# Designing a minibinder for a Methylomonas phosphotriesterase

The target is a phosphotriesterase from an unclassified Methylomonas.

Target sequence: MSIVNIKPWDSKPRTMLRFIKPGDIFVFKLNDEYFGFGRILTKVSLGHVAEIFDSILTSPTVTPELLSSVSRLGTPVVLDTYSLFDKRLEGDWQIVAHDSEFCMDDTDNVYFVYGHPNSWIRVDVFGNKESMADLEAALLPKYSPRGDGEVKEMFEKAI

Starting binder: SSEEIVEELEKLYEKVENGDLPAIIKAEALLYQLLQEKSKEVDEDDEDKKEAIRYGLSMLNFLKESGDVDVGALKRLILFVIHYVVGQ

Backbone model:
Amino acid sequence: MSIVNIKPWDSKPRTMLRFIKPGDIFVFKLNDEYFGFGRILTKVSLGHVAEIFDSILTSPTVTPELLSSVSRLGTPVVLDTYSLFDKRLEGDWQIVAHDSEFCMDDTDNVYFVYGHPNSWIRVDVFGNKESMADLEAALLPKYSPRGDGEVKEMFEKAI
Amino acid sequence: SSEEIVEELEKLYEKVENGDLPAIIKAEALLYQLLQEKSKEVDEDDEDKKEAIRYGLSMLNFLKESGDVDVGALKRLILFVIHYVVGQ
């Protein structure tokens, strides 16, 4: 069950960076007509890990019913959240709701890799690191913070 | 001075965006210098600036450790440091 608090879309948002938290629901413009949305899963040293939902919205509004029916687009991603939530920097992303029943344990099996051939490092959402062979590393997403355009590319590839 | 470093970072931004390696190296050094200076000056009660500095140092350290230059992340970091760390 979800949703404790819904916030209206603000034409000039300013999110206080230290208040982005797990369970926050965000919305961003895909183009002039449509919006994407997702959920913050956890904070990491490079920003936040989030899931992007596979639905496209015609307005920047979410409802509990919508959130109970969505599926994830791809796998969780590392977001460069501090650049995304301020129009002075890059994006116009906004927190529009908070899922009060979100459980952090759902992120225990989220892994990323960074490094070079013969030198890959796997990192989890808690910052634990482990050396990883090339073949296994090829199966995991890169620990690479995504900006606005990089998230929008996910929709182009999935849709 | 911080103002001089900011001016230099602003001049470097386009070259960094275009992948110019000397500009990337210089921008990383200047960002490190700014973040270190601001870390020593920040008011203990200014939680927003403390978080901005911590994030900036974490991102900068990762960009140097990862080996491949993530130009997108570096250009975003330049703007972030200018606006949140220096400009506040």

The target–binder complexes are computer models, and every binding outcome is predicted from them rather than measured.

## Around target Leu89 and Tyr114

Binder Leu79, in helix 4, only grazes target Leu89. What follows from changing leucine 79 to lysine?

Prediction: The change is expected to help, and this variant becomes the incumbent, the design to beat and build on. Lys79 still only grazes Leu89, while binder His83 gains a hydrogen bond to target Arg88. Lysine may better suit this loop's polar surroundings, though its own contacts do not explain the gain.

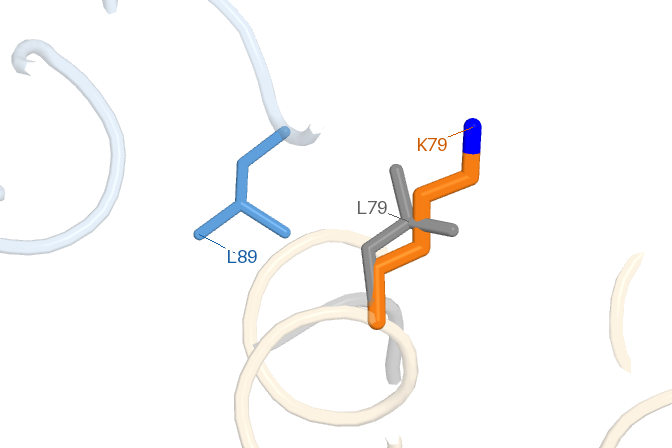
Leucine 79 to lysine beside target Leu89, with the old side chain gray, the new one orange and target residues blue. These views use one predicted model apiece and draw its polar contacts as dashes; the text counts only contacts that most of the models share.

Binder Phe62 rests against target Leu46, Tyr114 and Tyr143; binder Asp68 hydrogen-bonds to target His116; and binder His83 touches target Arg88 and Leu89. How does a variant fare with phenylalanine 62 to lysine, aspartate 68 to proline and histidine 83 to phenylalanine?

Prediction: It underperforms badly in silico. Lys62 loses both tyrosines and sits near the like-charged target Lys129, while Pro68 and Phe83 give up their hydrogen bonds. Putting charge in an aromatic patch is a plausible cause, but any of the three changes could contribute.

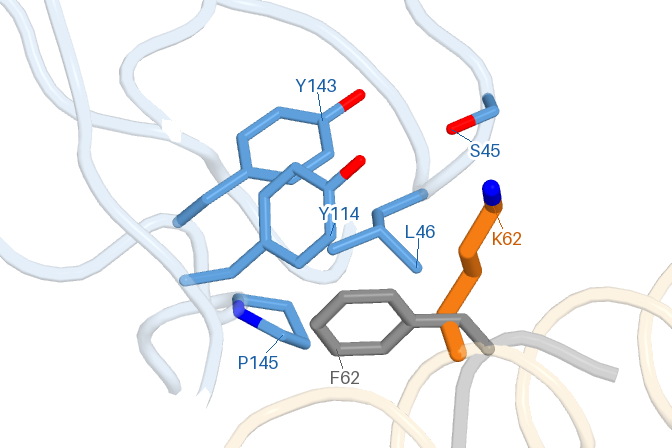
Phenylalanine 62 to lysine, with target Leu46, Tyr114 and Tyr143.

Binder Glu65 hydrogen-bonds to target Tyr114 and forms a salt bridge with target Lys129. Binder Asp68 meets target His116, and binder Phe80 lies against target Tyr82 and Leu89. What about glutamate 65 to isoleucine, aspartate 68 to leucine and phenylalanine 80 to tyrosine?

Prediction: The variant is predicted to bind more weakly. Ile65 makes no lasting contact, Leu68 trades His116 for Tyr114, and Tyr80 keeps the same neighbors. The lost polar bonds probably outweigh the added nonpolar surface.

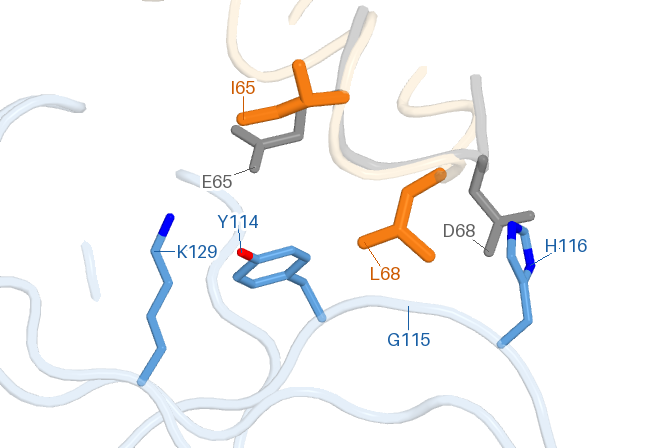
Aspartate 68 to leucine and glutamate 65 to isoleucine, near target Tyr114, His116 and Lys129.

## Target Asp80, Leu46 and Arg18

Binder Asp48 pairs with target Arg18, and binder Tyr55 touches target Leu46 and Tyr82 while hydrogen-bonding to target Asp80. Binder Arg76 forms salt bridges with target Asp80 and Glu90 and bonds to the backbone of target Pro145. What comes of aspartate 48 to phenylalanine, tyrosine 55 to histidine and arginine 76 to proline?

Prediction: Predicted affinity is far lower, and the binder cannot be placed reliably, so its new contacts are unknown. Charged partners for two target sites are removed, and proline may also distort helix 4.

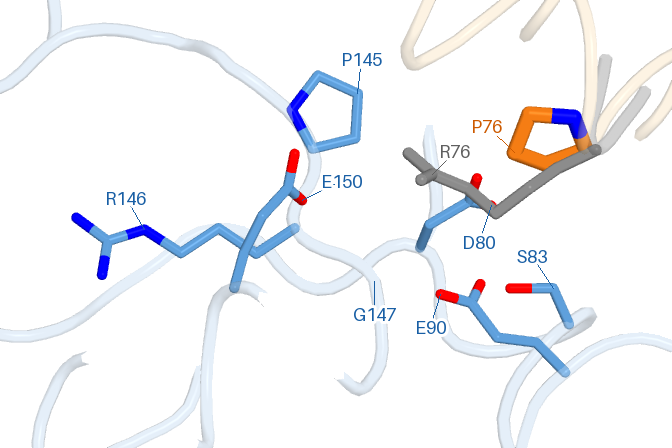
Arginine 76 to proline, laid onto the earlier design's pose near target Asp80, Glu90 and Pro145.

Binder Glu51 pairs with target Lys43 and hydrogen-bonds to target Tyr82. Binder Arg76 holds target Asp80 and Glu90, and binder Lys79 brushes target Leu89. What happens with glutamate 51 to aspartate, arginine 76 to histidine and lysine 79 to isoleucine?

Prediction: The changes are expected to hurt severely, again leaving no trustworthy arrangement. Histidine is shorter than arginine and mostly neutral, so it probably serves the acidic cluster poorly, although its effect is not isolated.

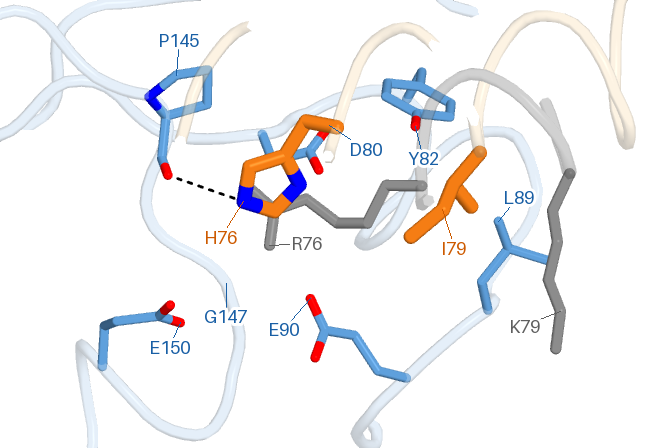
Arginine 76 to histidine and lysine 79 to isoleucine, with target Asp80, Leu89 and Glu90.

Binder Pro22, in helix 2, does not engage the target, while binder Met59, in helix 3, touches target Leu46 and Pro145. How do proline 22 to alanine and methionine 59 to glutamine fare?

Prediction: Predicted affinity is about the same, so the incumbent stays. Gln59 loses Pro145 but hydrogen-bonds to the Leu46 backbone and target Asp80, while binder Glu51 lets go of target Tyr82. Gains and losses may cancel.

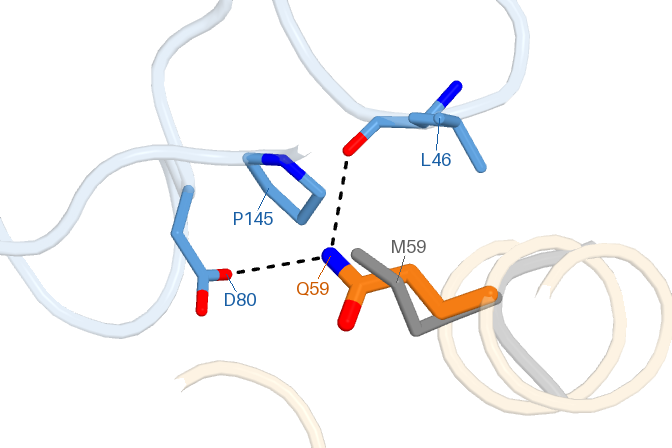
Methionine 59 to glutamine, with target Leu46, Asp80 and Pro145.

Binder Asp48, in helix 3, forms a salt bridge with target Arg18. What does aspartate 48 to asparagine do alone?

Prediction: It is predicted to diminish binding sharply. Asn48 touches target Met16 and hydrogen-bonds to Arg18, but the charge pairing is gone. The shapes are so similar that the lost charge probably explains the drop in this incumbent.

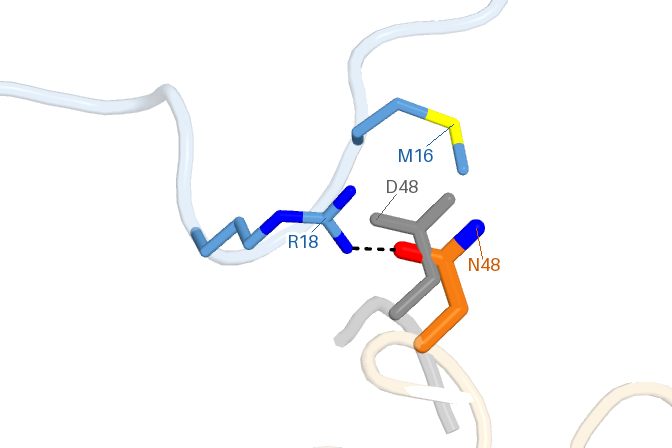
Aspartate 48 to asparagine, with target Met16 and Arg18.

Binder Asp48 pairs with target Arg18, and binder Asp68, in the loop between helices 3 and 4, bonds to target His116. What about aspartate 48 to glutamate with aspartate 68 to glutamate?

Prediction: The variant underperforms in silico. Glu48 touches target Met16 but loses Arg18, while Glu68 swaps His116 for a salt bridge with target Lys142. Both charges survive, so side-chain length appears to matter at one or both positions.

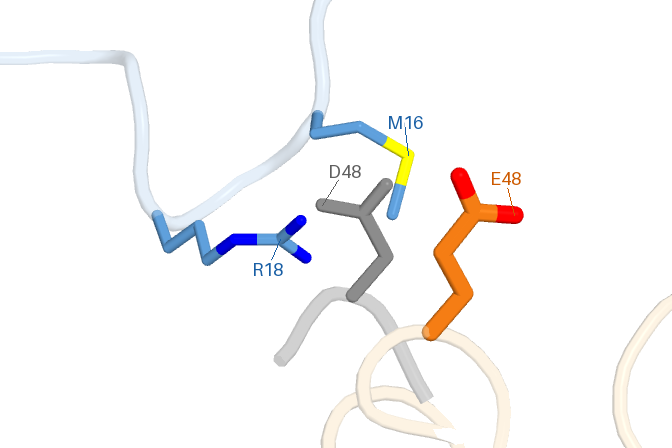
Aspartate 48 to glutamate, with target Met16 and Arg18.

## Along binder helices 3 and 4

Binder Phe80 lies against target Tyr82 and Leu89. Binder Tyr84 touches target Leu17 and Leu89 and hydrogen-bonds to target Asp86. What follows from phenylalanine 80 to leucine and tyrosine 84 to aspartate?

Prediction: This variant is predicted to bind more tightly and becomes the incumbent. Leu80 keeps Tyr82. Asp84 forms salt bridges with target Arg14 and Arg88 and hydrogen-bonds to Tyr82, while binder Glu51 moves from target Lys43 and Tyr82 toward Met16 and Leu17. The new charge pairs may outweigh repulsion from nearby Asp86, though Leu80 could share the credit.

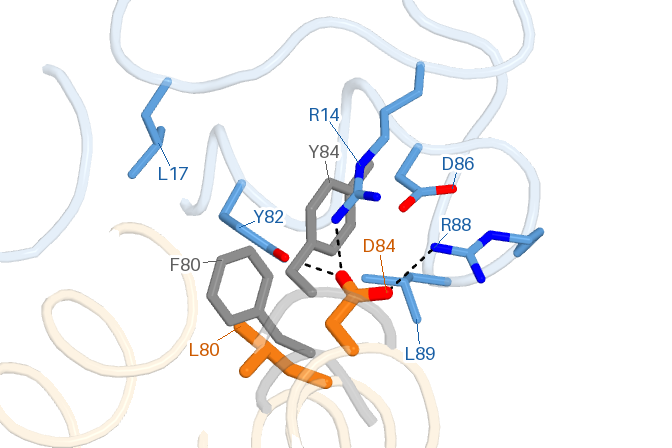
Tyrosine 84 to aspartate and phenylalanine 80 to leucine, with target Arg14, Tyr82, Asp86 and Arg88.

Binder Asp48 meets target Met16 and Arg18, and binder Arg76 now pairs with target Asp80 and Glu150. What comes of aspartate 48 to histidine and arginine 76 to asparagine?

Prediction: The pair is expected to hurt greatly, and the model finds no dependable placement. Neither replacement supplies the original charge, and asparagine probably falls short of the acids that arginine reaches.

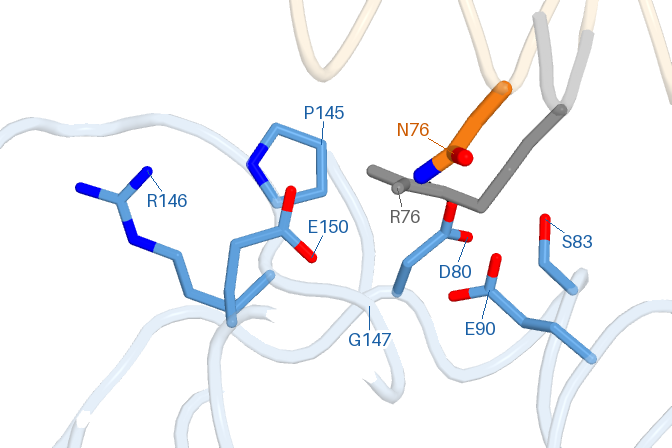
Arginine 76 to asparagine, near target Asp80, Glu90 and Glu150.

In helix 3, binder Met59 touches target Leu46 and Pro145, binder Leu63 has no regular target partner, and binder Ser66 touches target Tyr114. What happens with methionine 59 to glutamine, leucine 63 to tyrosine and serine 66 to threonine?

Prediction: The combination is predicted to boost binding, and all three changes enter the incumbent. Gln59 keeps Leu46, Tyr63 makes no persistent target contact, and Thr66 stays against Tyr114. Binder Ala73 now meets Pro145, and binder Asp68 bonds to the backbone of target Gly115. A subtle reseating may be responsible. Gln59 brought no gain alongside Ala22, and no single change can be credited here.

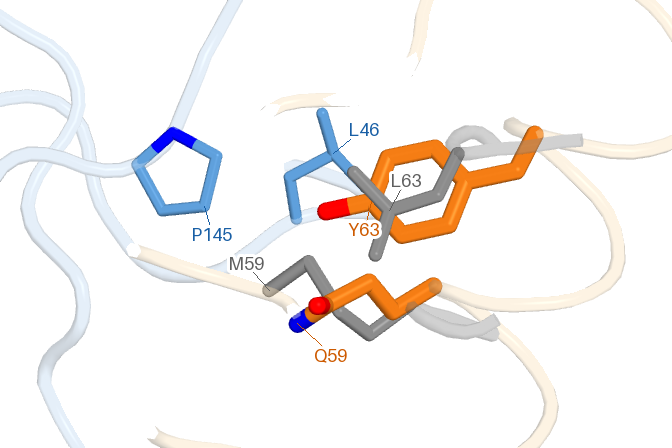
Methionine 59 to glutamine and leucine 63 to tyrosine, with target Leu46 and Pro145.

Binder Glu51 now pairs with target Arg18 and bonds to the backbone of target Leu17 and Arg18. Binder Arg76 holds target Asp80 and Glu150, and binder Asp84 holds target Arg14 and Arg88. How do glutamate 51 to aspartate, arginine 76 to glutamate and aspartate 84 to threonine fare?

Prediction: Predicted affinity is much lower. Asp51 keeps the Arg18 salt bridge but loses the backbone bonds and nears the like-charged target Asp86. Glu76 disengages, and Thr84 touches only target Lys87. Breaking the charge pairs at both 76 and 84 probably accounts for much of the loss.

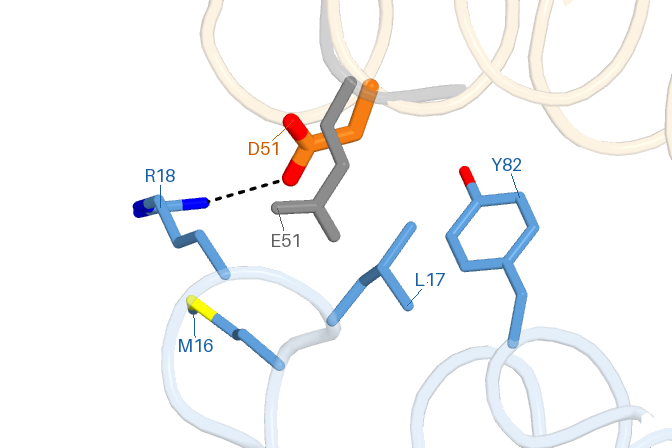
Glutamate 51 to aspartate, with target Met16, Leu17 and Arg18.

## The rim near target Arg18, Leu89 and Glu150

Binder Glu28 and Gly72 have no consistent target partners, while binder Asp48 meets target Met16 and Arg18. What about glutamate 28 to isoleucine, aspartate 48 to asparagine and glycine 72 to asparagine?

Prediction: Binding is expected to stay about level, and the incumbent stands. Ile28 remains uninvolved, Asn48 hydrogen-bonds to Arg18, and Asn72 hydrogen-bonds to target Glu150. Asn48 was costly earlier, so either the accompanying changes compensate or this incumbent depends less on that charge.

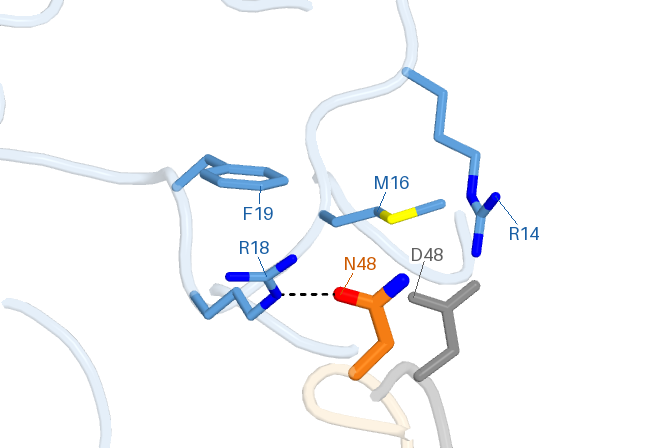
Aspartate 48 to asparagine, with target Arg14, Met16, Arg18 and Phe19.

Binder Leu60 does not engage the target, and binder His83 touches target Leu89. What follows from leucine 60 to isoleucine and histidine 83 to tyrosine?

Prediction: The variant performs much like the incumbent in silico and is not adopted. Neither new residue holds a target contact, suggesting that His83's touch on Leu89 contributes little.

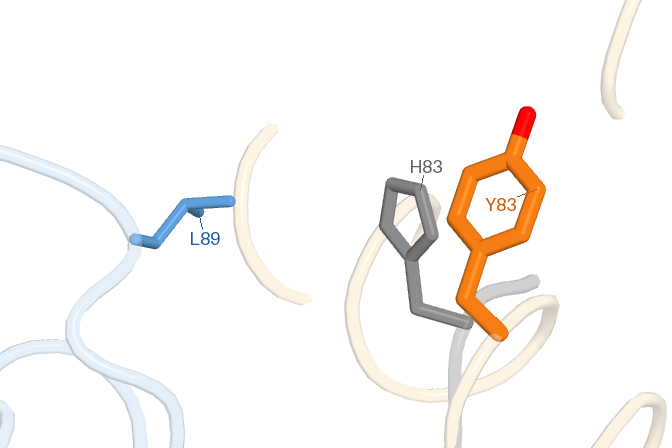
Histidine 83 to tyrosine beside target Leu89.

With binder His83 again starting against target Leu89, what does histidine 83 to tyrosine do alone?

Prediction: Predicted affinity is essentially unchanged, and the incumbent remains. Tyr83 again loses Leu89, so that contact seems dispensable, and Ile60 was apparently not masking a penalty.

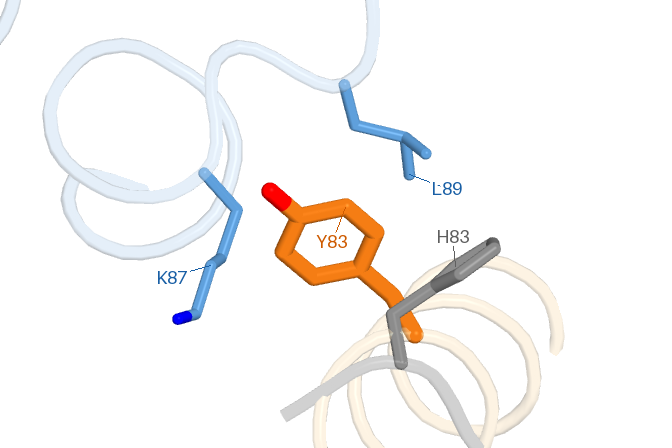
Histidine 83 to tyrosine, with target Lys87 and Leu89.

Binder Asp48 pairs with target Arg18, and binder Gly72, in helix 4, has no partner. What happens with just aspartate 48 to asparagine and glycine 72 to asparagine?

Prediction: The pair is expected neither to help nor to hurt appreciably, and is not kept. The hydrogen bonds to target Arg18 and Glu150 reappear, so Ile28 seems unnecessary for tolerating Asn48.

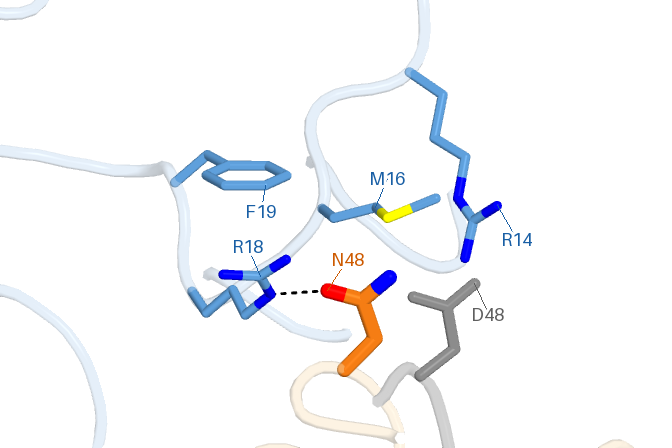
Aspartate 48 to asparagine, near target Met16 and Arg18.

Binder Gly72 has no side chain to offer the target. How does glycine 72 to asparagine fare alone?

Prediction: It is predicted to bind about as tightly as the incumbent, which stays. Asn72 bonds to target Glu150 without evident benefit, so it is unlikely to be offsetting a large cost from Asn48. More plausibly, this incumbent needs Asp48's charge less, perhaps because binder Glu51 also pairs with target Arg18.

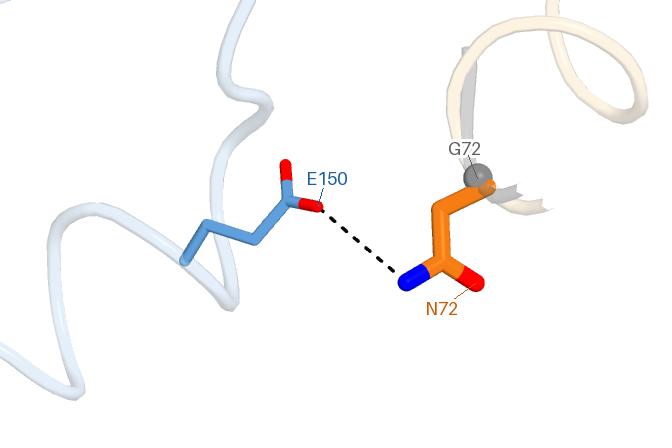
Glycine 72 to asparagine beside target Glu150.

## What the target wants from a binder

The best design carries Gln59, Tyr63, Thr66, Lys79, Leu80 and Asp84. It is predicted to bind far more tightly than the start, with a confidently modeled interface.

Final binder: SSEEIVEELEKLYEKVENGDLPAIIKAEALLYQLLQEKSKEVDEDDEDKKEAIRYGLSQLNFYKETGDVDVGALKRLIKLVIHDVVGQ

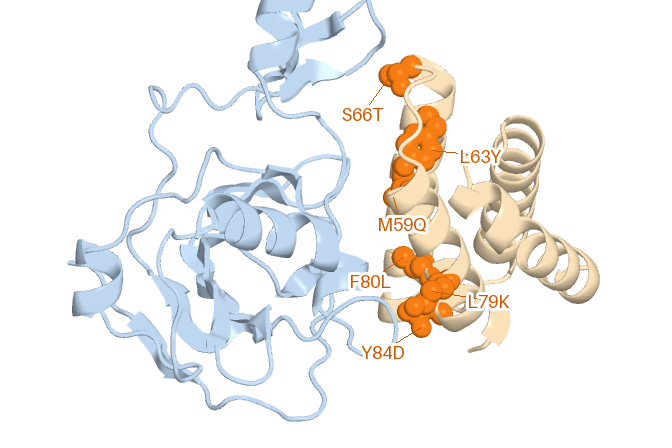
The final complex, with the target pale blue, the binder pale orange and side chains that differ from the start as orange spheres.

The predictions favor matching the target's charged patches. Binder position 76 suits arginine, whose long, positive side chain reaches target Asp80, Glu90 and Glu150. Every variant replacing it is predicted to fare far worse, though each carries other changes. Aspartate at binder 84 suits target Arg14 and Arg88, and binder Asp48 and Glu51 suit target Arg18.

Between these patches, the models favor ring and nonpolar contacts: binder Phe62 against target Leu46, Tyr114 and Tyr143, and binder Tyr55 and Leu80 against target Tyr82. At the edges they favor lysine over leucine at binder 79, and the short acid Asp68 near target Gly115 and Lys142. The group of Gln59, Tyr63 and Thr66 is favored as a whole.

The predictions argue against positive charge at binder 62, nonpolar replacements at 65 and 68, and assuming that aspartate and glutamate are interchangeable. Neutralizing binder Asp48 is risky unless target Arg18 has another acidic partner. Binder positions 28, 60, 72 and 83 tolerate some changes but show no predicted gain, even where a new hydrogen bond forms.